# Fitting a nanobody to a Macrococcus iron chaperone

How does a protein grip a surface whose side chains are already content in water? This site on an iron chaperone from an unclassified Macrococcus combines a glutamate-bearing helix, a proline-containing loop and an arginine on a strand. A binder that strips water from their polar groups must offer something in return.

Target sequence: MHKFDPFFDKLEDVNQLGKVQDLFEWVENTFPQLEREFKWNTPMYSDHGTFILGVSTAKAHISIAPENKTMERFKDKIEAAGYTQTAGLFKVKWKQEFDYNLLKEMIEYNIEDKKDVETFWRK

Starting nanobody: QVQLVESGGALVQPGGSLRLSCAASGFTVRNKGMRWYRQAPGKEREWVAGMAAGDGRTSYEDSVKGRFTISRDDARNTVYLQMNSLKPEDTAVYYCNVGLYRDYWGQGTQVTVSS

Here is the predicted structure of the unmutated complex.
């Protein structure tokens, strides 16, 4: 049983499912310290109980949520990668490739910046 | 077919050392994030150590930092956990893990630290 199975079961398109699974596999291969969380029907990763990364989907894209502080820090790189963004997340269209170098930088930043955070969210 | 086989668990006195092995087949350990977990009686399984794919960056749960070392032998397709300065609280069944599209776990190997 995979903790994200409820989320995978809702993805009917085989290519979309494969793309999301490839993202999660990459996260777990690159950051084996992260733990899977499934909260509010949303797959997430945490480090020592604090939120690091969340992923959701929509008809046109995958949404990746690294918290507002990280969005602000990486705003220009996210735009240069070709992703639209809000204050709290950026969107990767199903036909766009993941920028894994950027993702790695953002997750590394969150792990270090939140190393002493004891709550699920930043304050 | 993916398979993970842990070995090396034993009874050891406090302060002792032990080396666990996780022999893998069906995939290349260098290409995957590899993890050690442990489960003490009556407790949930907890993450102990991890090694990233490729570059082999390591990470450890705070209570084992400086005492445990995860390593990898790519030629033998095997991951190790060197455990030094063992304490009674390290008593647990130790599991190695790889996450592909499903979690794969070994059968576990028992480590008992007792005087």
């Amino acid at each position: 049983m995979h903790k994200f199975d409820p989320f995978f079961d809702k993805l009917e398109d085989v290519n979309q499912l494969g793309k999301v699974q490839d993202l999660f596999e990459w996260v777990e291969n690159t950051f084996p310290q992260l733990e899977r969380e499934f909260k509010w029907n949303t797959p997430m990763y945490s480090d020592h109980g604090t939120f690091i990364l969340g992923v959701s989907t929509a008809k046109a894209h995958i949404s990746i949520a690294p918290e507002n502080k990280t969005m602000e820090r990486f705003k220009d790189k996210i735009e240069a990668a070709g992703y639209t963004q809000t204050a709290g997340l950026f969107k990767v269209k199903w036909k766009q490739e993941f920028d894994y170098n950027l993702l790695k930088e953002m997750i590394e930043y969150n792990i270090e910046d939140k190393k002493d955070v004891e709550t699920f969210w930043r304050k | 077919q993916v398979q993970l086989v842990e070995s090396g668990g034993a009874l050891v006195q406090p302060g002792g050392s032990l080396r666990l092995s996780c022999a893998a087949s069906g995939f290349t350990v260098r290409n995957k994030g590899m993890r050690w977990y442990r489960q003490a009686p009556g407790k949930e399984r907890e993450w102990v150590a991890g090694m990233a794919a490729g570059d082999g960056r390591t990470s450890y749960e705070d209570s084992v930092k400086g005492r445990f070392t995860i390593s990898r032998d790519d030629a033998r397709n095997t991951v190790y956990l060197q455990m030094n300065s063992l304490k009674p609280e390290d008593t647990a069944v130790y599991y190695c893990n790889v996450g592909l599209y499903r979690d794969y776990w070994g059968q576990g190997t028992q480590v008992t630290v007792s005087s």

Numbering runs sequentially along each chain, with no antibody scheme, and all mutations are in the nanobody. Every structure and outcome here is computed, and none has been measured.

The nanobody starts with all three binding loops engaged. In CDR1, Lys32 forms a salt bridge with target Glu25, and Arg35 hydrogen-bonds to the backbone of target Glu28 and Pro32. CDR2 lies against target Asn29 and Thr30. In CDR3, Tyr101 meets target Gln21 and Asp103 pairs with target Arg36. This design is the first running best, the one each mutant is built from and compared with.

## Alanine 52 to histidine, tyrosine 101 to threonine

Ala52 rests against target Thr30, and Tyr101 against target Gln21. What happens when the small residue grows and the large one shrinks?

The mutant comes out far behind in the prediction, with no reliable placement on the target. Crowding at 52 or lost packing at 101 could be responsible.

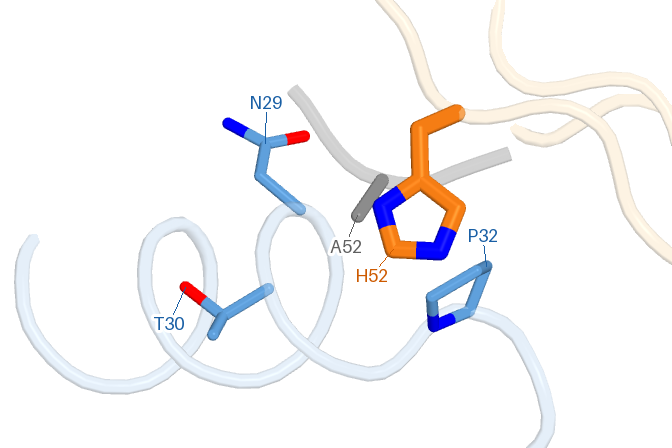
Alanine 52 to histidine near target Asn29, Thr30 and Pro32, with the old side chain gray, the new one orange and target residues blue. The close-ups each come from a single predicted structure, whose polar contacts are dashed; only those that persist from model to model count as bonds in the text.

## Tyrosine 101 to threonine

How does the nanobody fare if only the ring against target Gln21 is replaced?

It is predicted to bind much more weakly, and its position is again uncertain. Threonine is probably too short to cover Gln21. Since this mutation suffices, the previous mutant says little about His52.

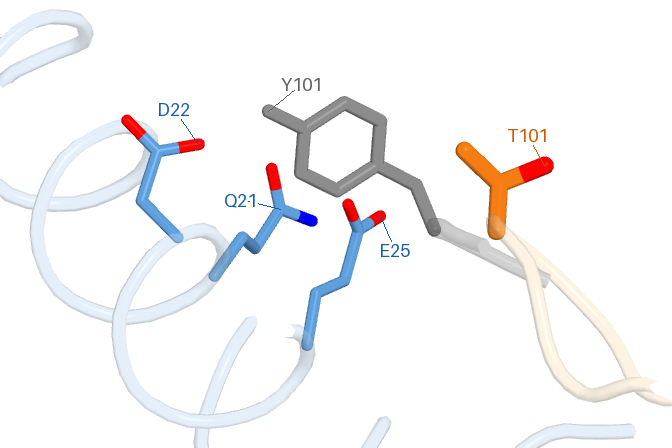
Tyrosine 101 to threonine near target Gln21, Asp22 and Glu25.

## Lysine 32 to arginine, alanine 53 to valine

Lys32 pairs with target Glu25, while Ala53 touches target Asn29 and shares a backbone-to-backbone hydrogen bond with it. What comes of enlarging both while keeping their character?

The pair is expected to reduce affinity sharply, and no clear binding mode emerges. Branched valine may push the backbones apart, or arginine may fit the salt bridge poorly.

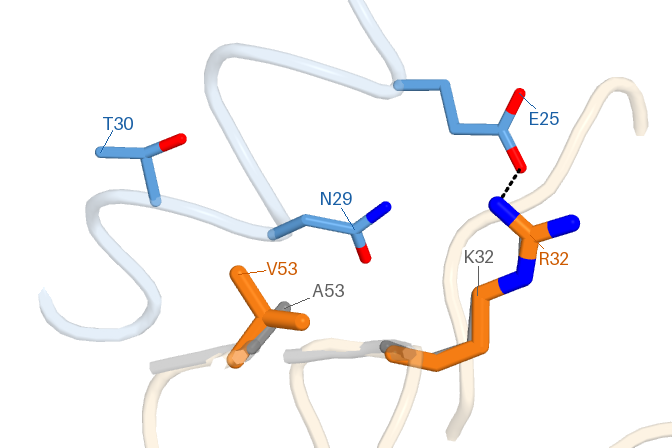
Alanine 53 to valine and lysine 32 to arginine near target Glu25, Asn29 and Thr30.

## Aspartate 55 to tyrosine, arginine 102 to serine

Asp55 only grazes target Lys104, as Arg102 does target Met1. How much do these outlying charges matter?

The mutant comes out behind in the prediction and cannot be placed with confidence. Charges act at a distance, so slight contact need not mean slight importance.

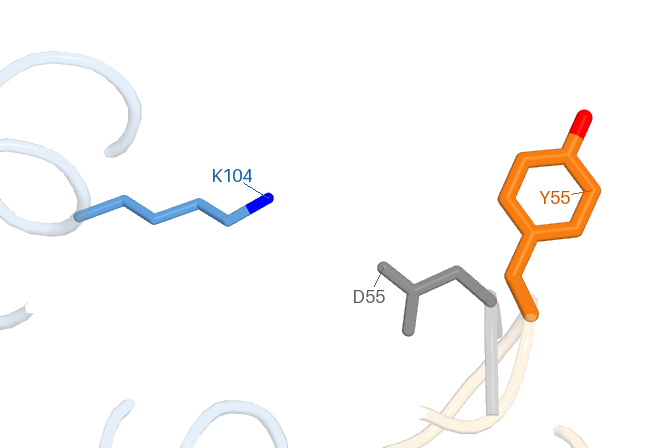
Aspartate 55 to tyrosine near target Lys104, overlaid on the earlier design's pose.

## Tyrosine 101 to histidine

Can a smaller ring stand in for Tyr101 against target Gln21?

Predicted binding is far weaker, with no dependable arrangement of the two proteins. A ring alone seems insufficient: histidine is shorter and more polar than tyrosine.

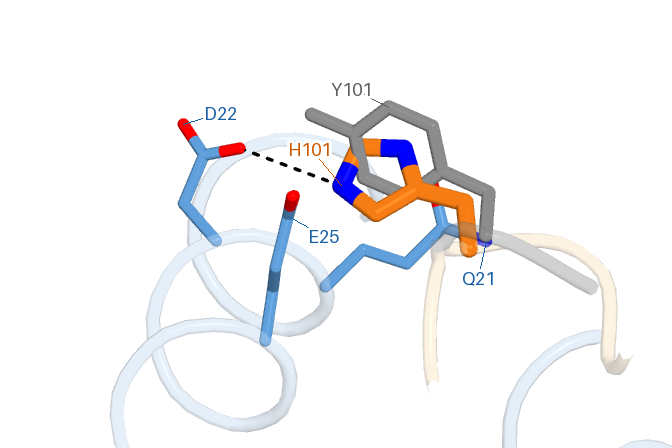
Tyrosine 101 to histidine near target Gln21, Asp22 and Glu25.

## Aspartate 55 to asparagine

Asp55 sits at the fringe of target Lys104. What if it keeps its shape but loses its charge?

This mutation is expected to reduce affinity greatly, leaving the complex ill-defined. Both replacements at 55 remove a negative charge, which may attract Lys104 or offset the binder's nearby Arg57.

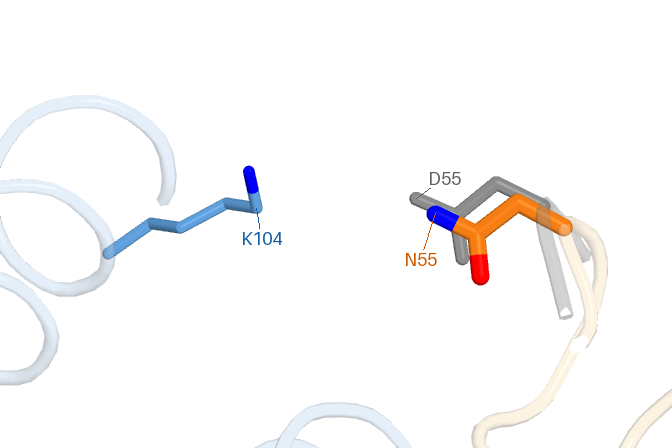
Aspartate 55 to asparagine near target Lys104.

## Glycine 33 to serine

The backbone of Gly33 hydrogen-bonds to target Asn29. Is there room for a small side chain?

The mutant falls far behind in the prediction and finds no convincing fit. Glycine probably permits a close approach, or a backbone shape, that serine hinders.

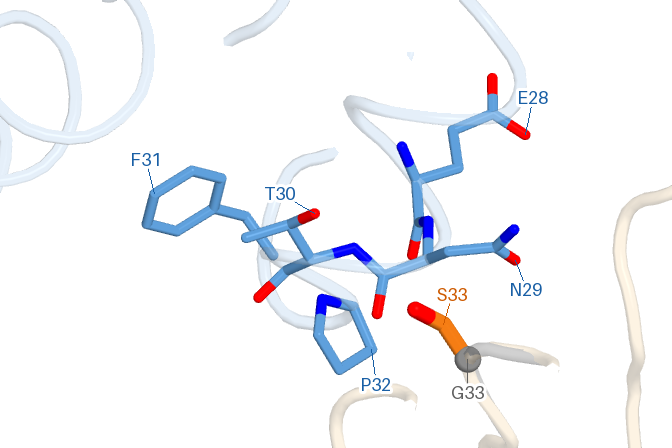
Glycine 33 to serine beside target Glu28 through Pro32, overlaid on the earlier design's pose.

## Leucine 100 to isoleucine, tyrosine 101 to methionine

Leu100 brushes target Glu25, and Tyr101 lies on target Gln21. How do these two hydrophobic replacements fare?

Predicted affinity is essentially unchanged, so the running best stays. Ile100 still brushes Glu25, and Met101 takes over the packing on Gln21. Given the threonine and histidine results, position 101 seems to need reach and nonpolar surface more than aromaticity.

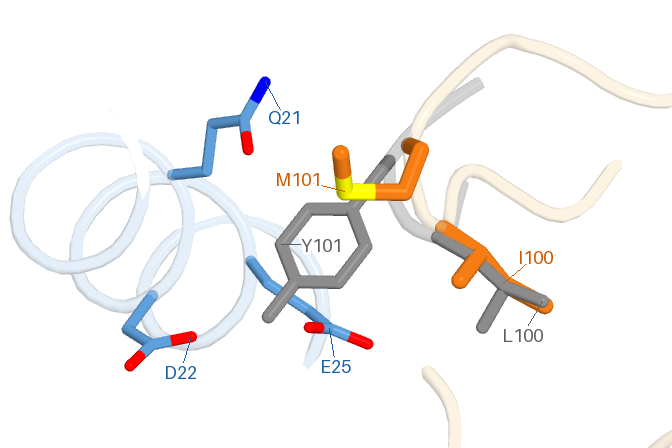
Tyrosine 101 to methionine and leucine 100 to isoleucine near target Gln21, Asp22 and Glu25.

## Methionine 34 to tyrosine, alanine 52 to histidine

Met34 has only glancing contact with target Pro32, and Ala52 sits against target Thr30. What do rings at both positions do?

The mutant is predicted to bind far more weakly, without a trustworthy orientation. Either ring might crowd the interface, and Tyr34 could also disturb the nanobody's core.

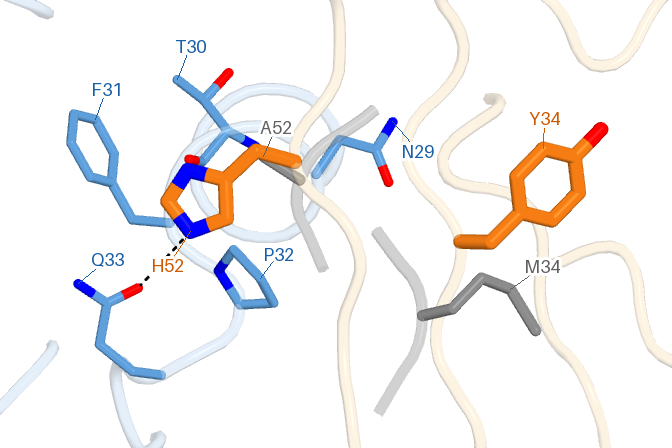
Alanine 52 to histidine and methionine 34 to tyrosine beside target Asn29 through Gln33.

## Glycine 50 to tryptophan, arginine 102 to tyrosine

Gly50 lies at the edge of target Pro32, and Arg102 skims target Met1. What follows from making both aromatic?

A large drop in affinity is expected, and the binding geometry is unresolved. Tryptophan may not fit beside the target loop, though both mutants lacking Arg102 have now fared poorly.

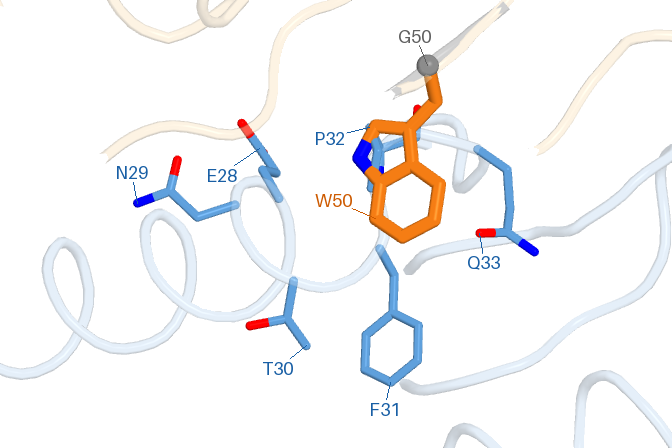
Glycine 50 to tryptophan beside target Glu28 through Gln33, overlaid on the earlier design's pose.

## Lysine 32 to serine, glycine 99 to alanine

Lys32 supplies the salt bridge to target Glu25, while Gly99 lightly touches target Glu25, Glu28, Asn29 and Arg36. How do a shorter residue at 32 and a methyl at 99 combine?

In the prediction they come out far behind, with no settled complex. The lost salt bridge is a plausible cause, although Ala99 is not tested separately.

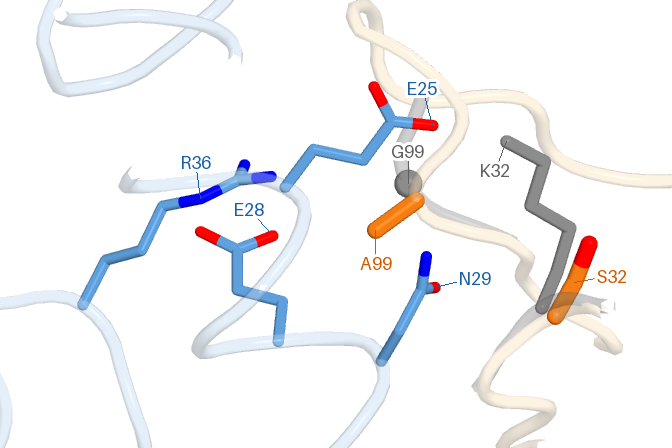
Glycine 99 to alanine and lysine 32 to serine near target Glu25, Glu28, Asn29 and Arg36.

## Alanine 52 to asparagine, leucine 100 to histidine

Ala52 contacts target Thr30, and Leu100 hardly reaches target Glu25. What happens when both turn polar?

The mutant is predicted to bind more tightly and becomes the running best. Asn52 packs against target Pro32 as well as Thr30, and the His100 backbone hydrogen-bonds to target Arg36. Either gain could explain the result.

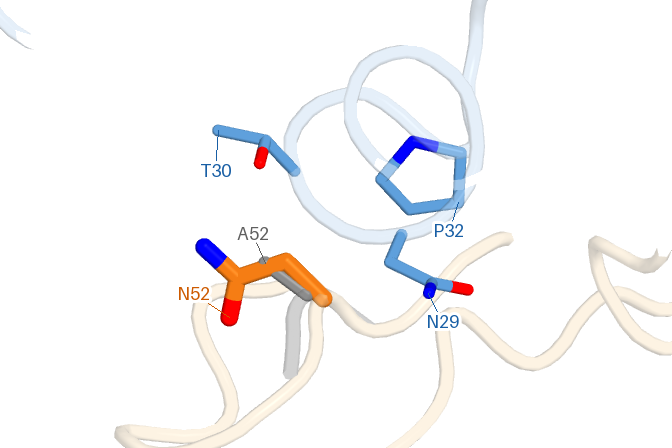
Alanine 52 to asparagine near target Asn29, Thr30 and Pro32.

## Asparagine 52 to serine, aspartate 103 to tyrosine

Asn52 now spans target Thr30 and Pro32. Asp103 lies against target Met1 and His2 and forms a salt bridge with target Arg36. Can hydroxyl-bearing residues do these jobs?

The pair is expected to reduce affinity severely, and the nanobody's placement becomes doubtful. Since a small alanine was workable at 52, the lost salt bridge is the likelier cause.

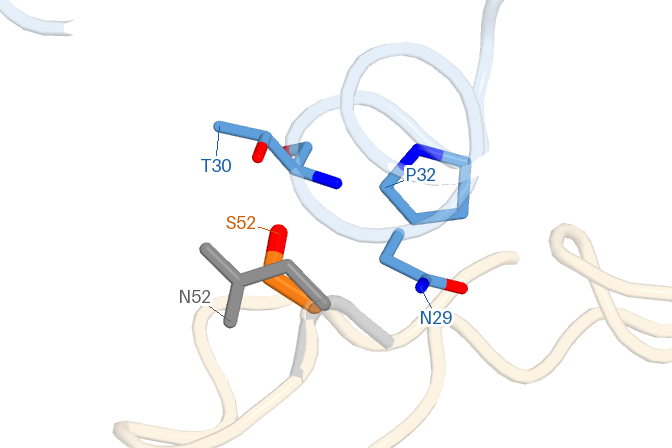
Asparagine 52 to serine near target Asn29, Thr30 and Pro32, overlaid on the earlier design's pose.

## Glycine 99 to tyrosine

Gly99 makes only faint contact with target Glu25, Glu28 and Asn29. What does a large ring do here?

This mutant comes out far ahead in the prediction and is the new running best. Tyr99 hydrogen-bonds to target His2 and packs against His2, Glu25, Glu28 and Arg36, while the binder's His100 gains a hydrogen bond to Glu25. The ring apparently fills vacant space, covering the carbon stems of charged side chains while its hydroxyl suits the polar surroundings.

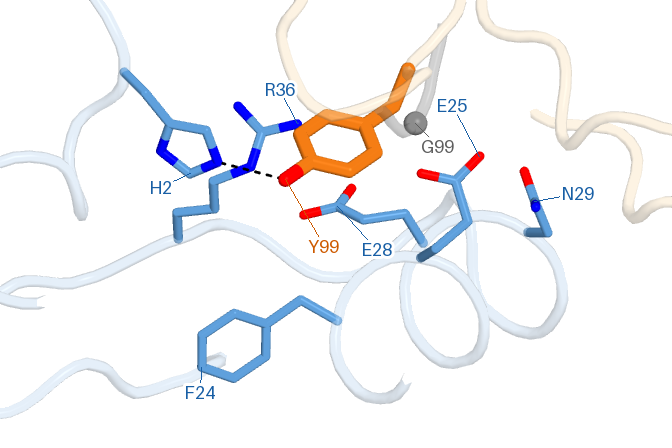
Glycine 99 to tyrosine among target His2, Phe24, Glu25, Glu28, Asn29 and Arg36.

## Methionine 51 to isoleucine, arginine 57 to methionine

Met51 just brushes target Pro32, and Arg57 hydrogen-bonds to the backbone of target Thr30. What is the effect of a branched residue at 51 and a neutral one at 57?

Together they are expected to enhance affinity, and both pass into the running best. Ile51 remains marginal and Met57 has no lasting target contact, but Asn52 now bonds to the Thr30 backbone. Removing a positive charge that began near target Lys104 may also help, though neither mutation is isolated.

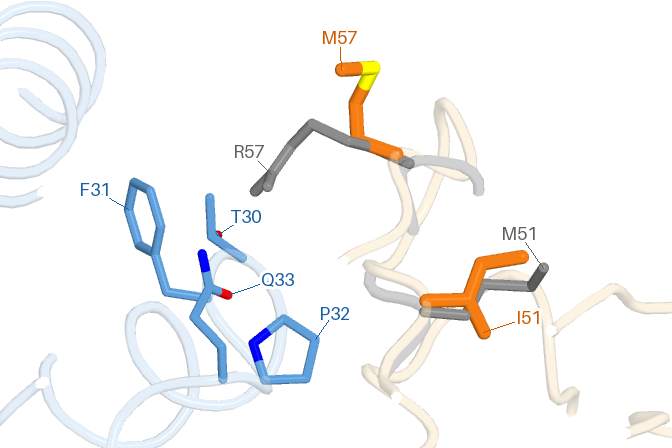
Arginine 57 to methionine and methionine 51 to isoleucine beside target Thr30 through Gln33.

## Tyrosine 99 to asparagine, tyrosine 101 to lysine

Tyr99 nestles among target His2, Glu25, Glu28 and Arg36. Tyr101 covers target Gln21 and bonds through its backbone to Glu25. How do an amide and a positive charge compare on this acidic helix?

Binding is predicted to be much weaker. Asn99 hydrogen-bonds to Glu28 and Lys101 keeps the backbone bond, but the packing of both rings is gone. The binder's His100 also loses its bond to Glu25, and Asp103 ends up near the like-charged Glu28. The new polar contact apparently cannot repay these losses.

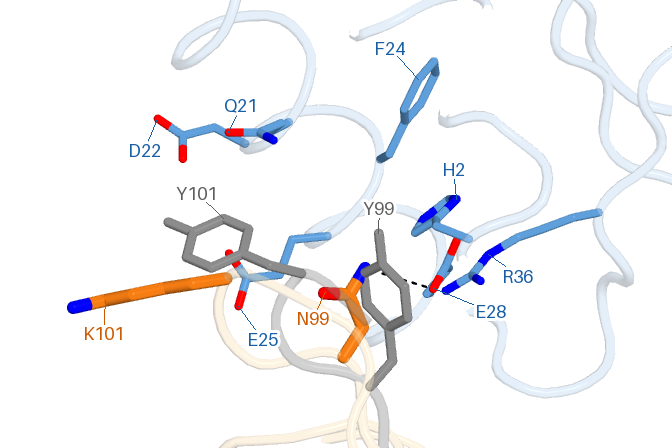
Tyrosine 99 to asparagine and tyrosine 101 to lysine near target His2, Gln21, Glu25, Glu28 and Arg36.

## Glycine 33 to aspartate, isoleucine 51 to serine

Gly33 holds target Asn29 through its backbone, and Ile51 grazes target Pro32. What do polar side chains bring here?

The mutant lands far behind in the prediction, with no credible docking. Aspartate probably meets the same obstacle as serine at 33, adding a charge near target Glu28. Ser51 may also loosen the nanobody's own packing.

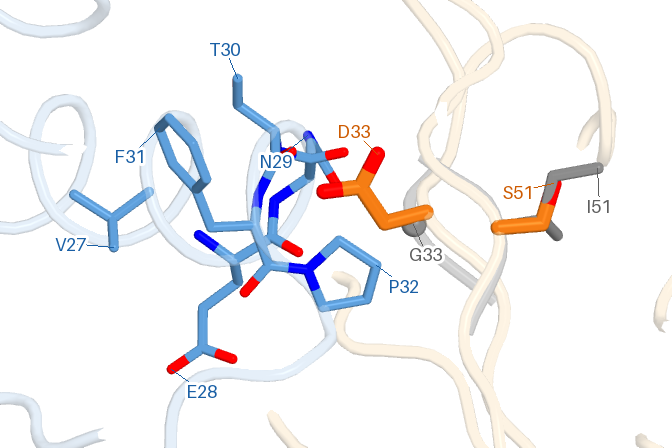
Glycine 33 to aspartate and isoleucine 51 to serine beside target Val27 through Pro32, overlaid on the earlier design's pose.

## What this target wants

The overall best carries Ile51, Asn52, Met57, Tyr99 and His100. It has a confidently modelled interface and is predicted to bind far more tightly than the starting nanobody.

Final nanobody: QVQLVESGGALVQPGGSLRLSCAASGFTVRNKGMRWYRQAPGKEREWVAGINAGDGMTSYEDSVKGRFTISRDDARNTVYLQMNSLKPEDTAVYYCNVYHYRDYWGQGTQVTVSS

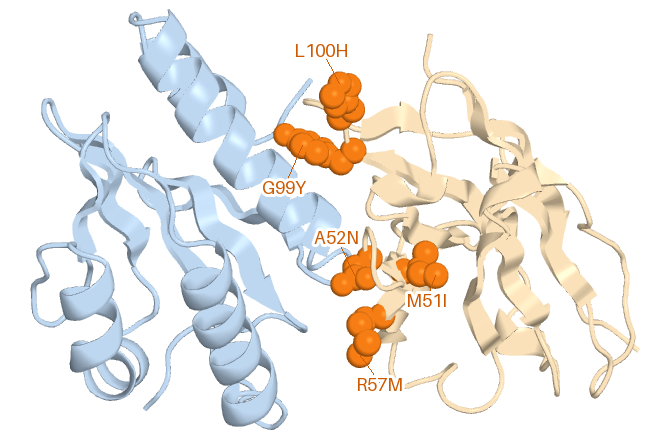
The whole final complex, with the target pale blue, the binder pale orange and side chains that differ from the start as orange spheres.

The predictions favor broad packing on this polar surface. Tyrosine at binder position 99, between the target's helix, His2 and Arg36, gives the clearest gain. Position 101 wants a long, largely nonpolar side chain against target Gln21, such as tyrosine or methionine.

Around these, the favored design matches charges: Lys32 with target Glu25, Arg35 with target Glu28, and Asp103 with target Arg36. His100 adds a hydrogen bond to Glu25, and Asp55 is best kept acidic. Near target Asn29 through Pro32, the fit appears tight, suiting Gly33, Ala53 and a compact hydrogen-bonding Asn52, with position 57 able to be neutral. Framework Trp47 and CDR2's Ser59 rest on target Gln33.

The predictions argue against a side chain at 33, short or polar replacements at 101, and neutralizing 55. Less certainly, because those mutations came in pairs, they discourage breaking the salt bridges or adding bulky residues at 34, 50, 52 and 53.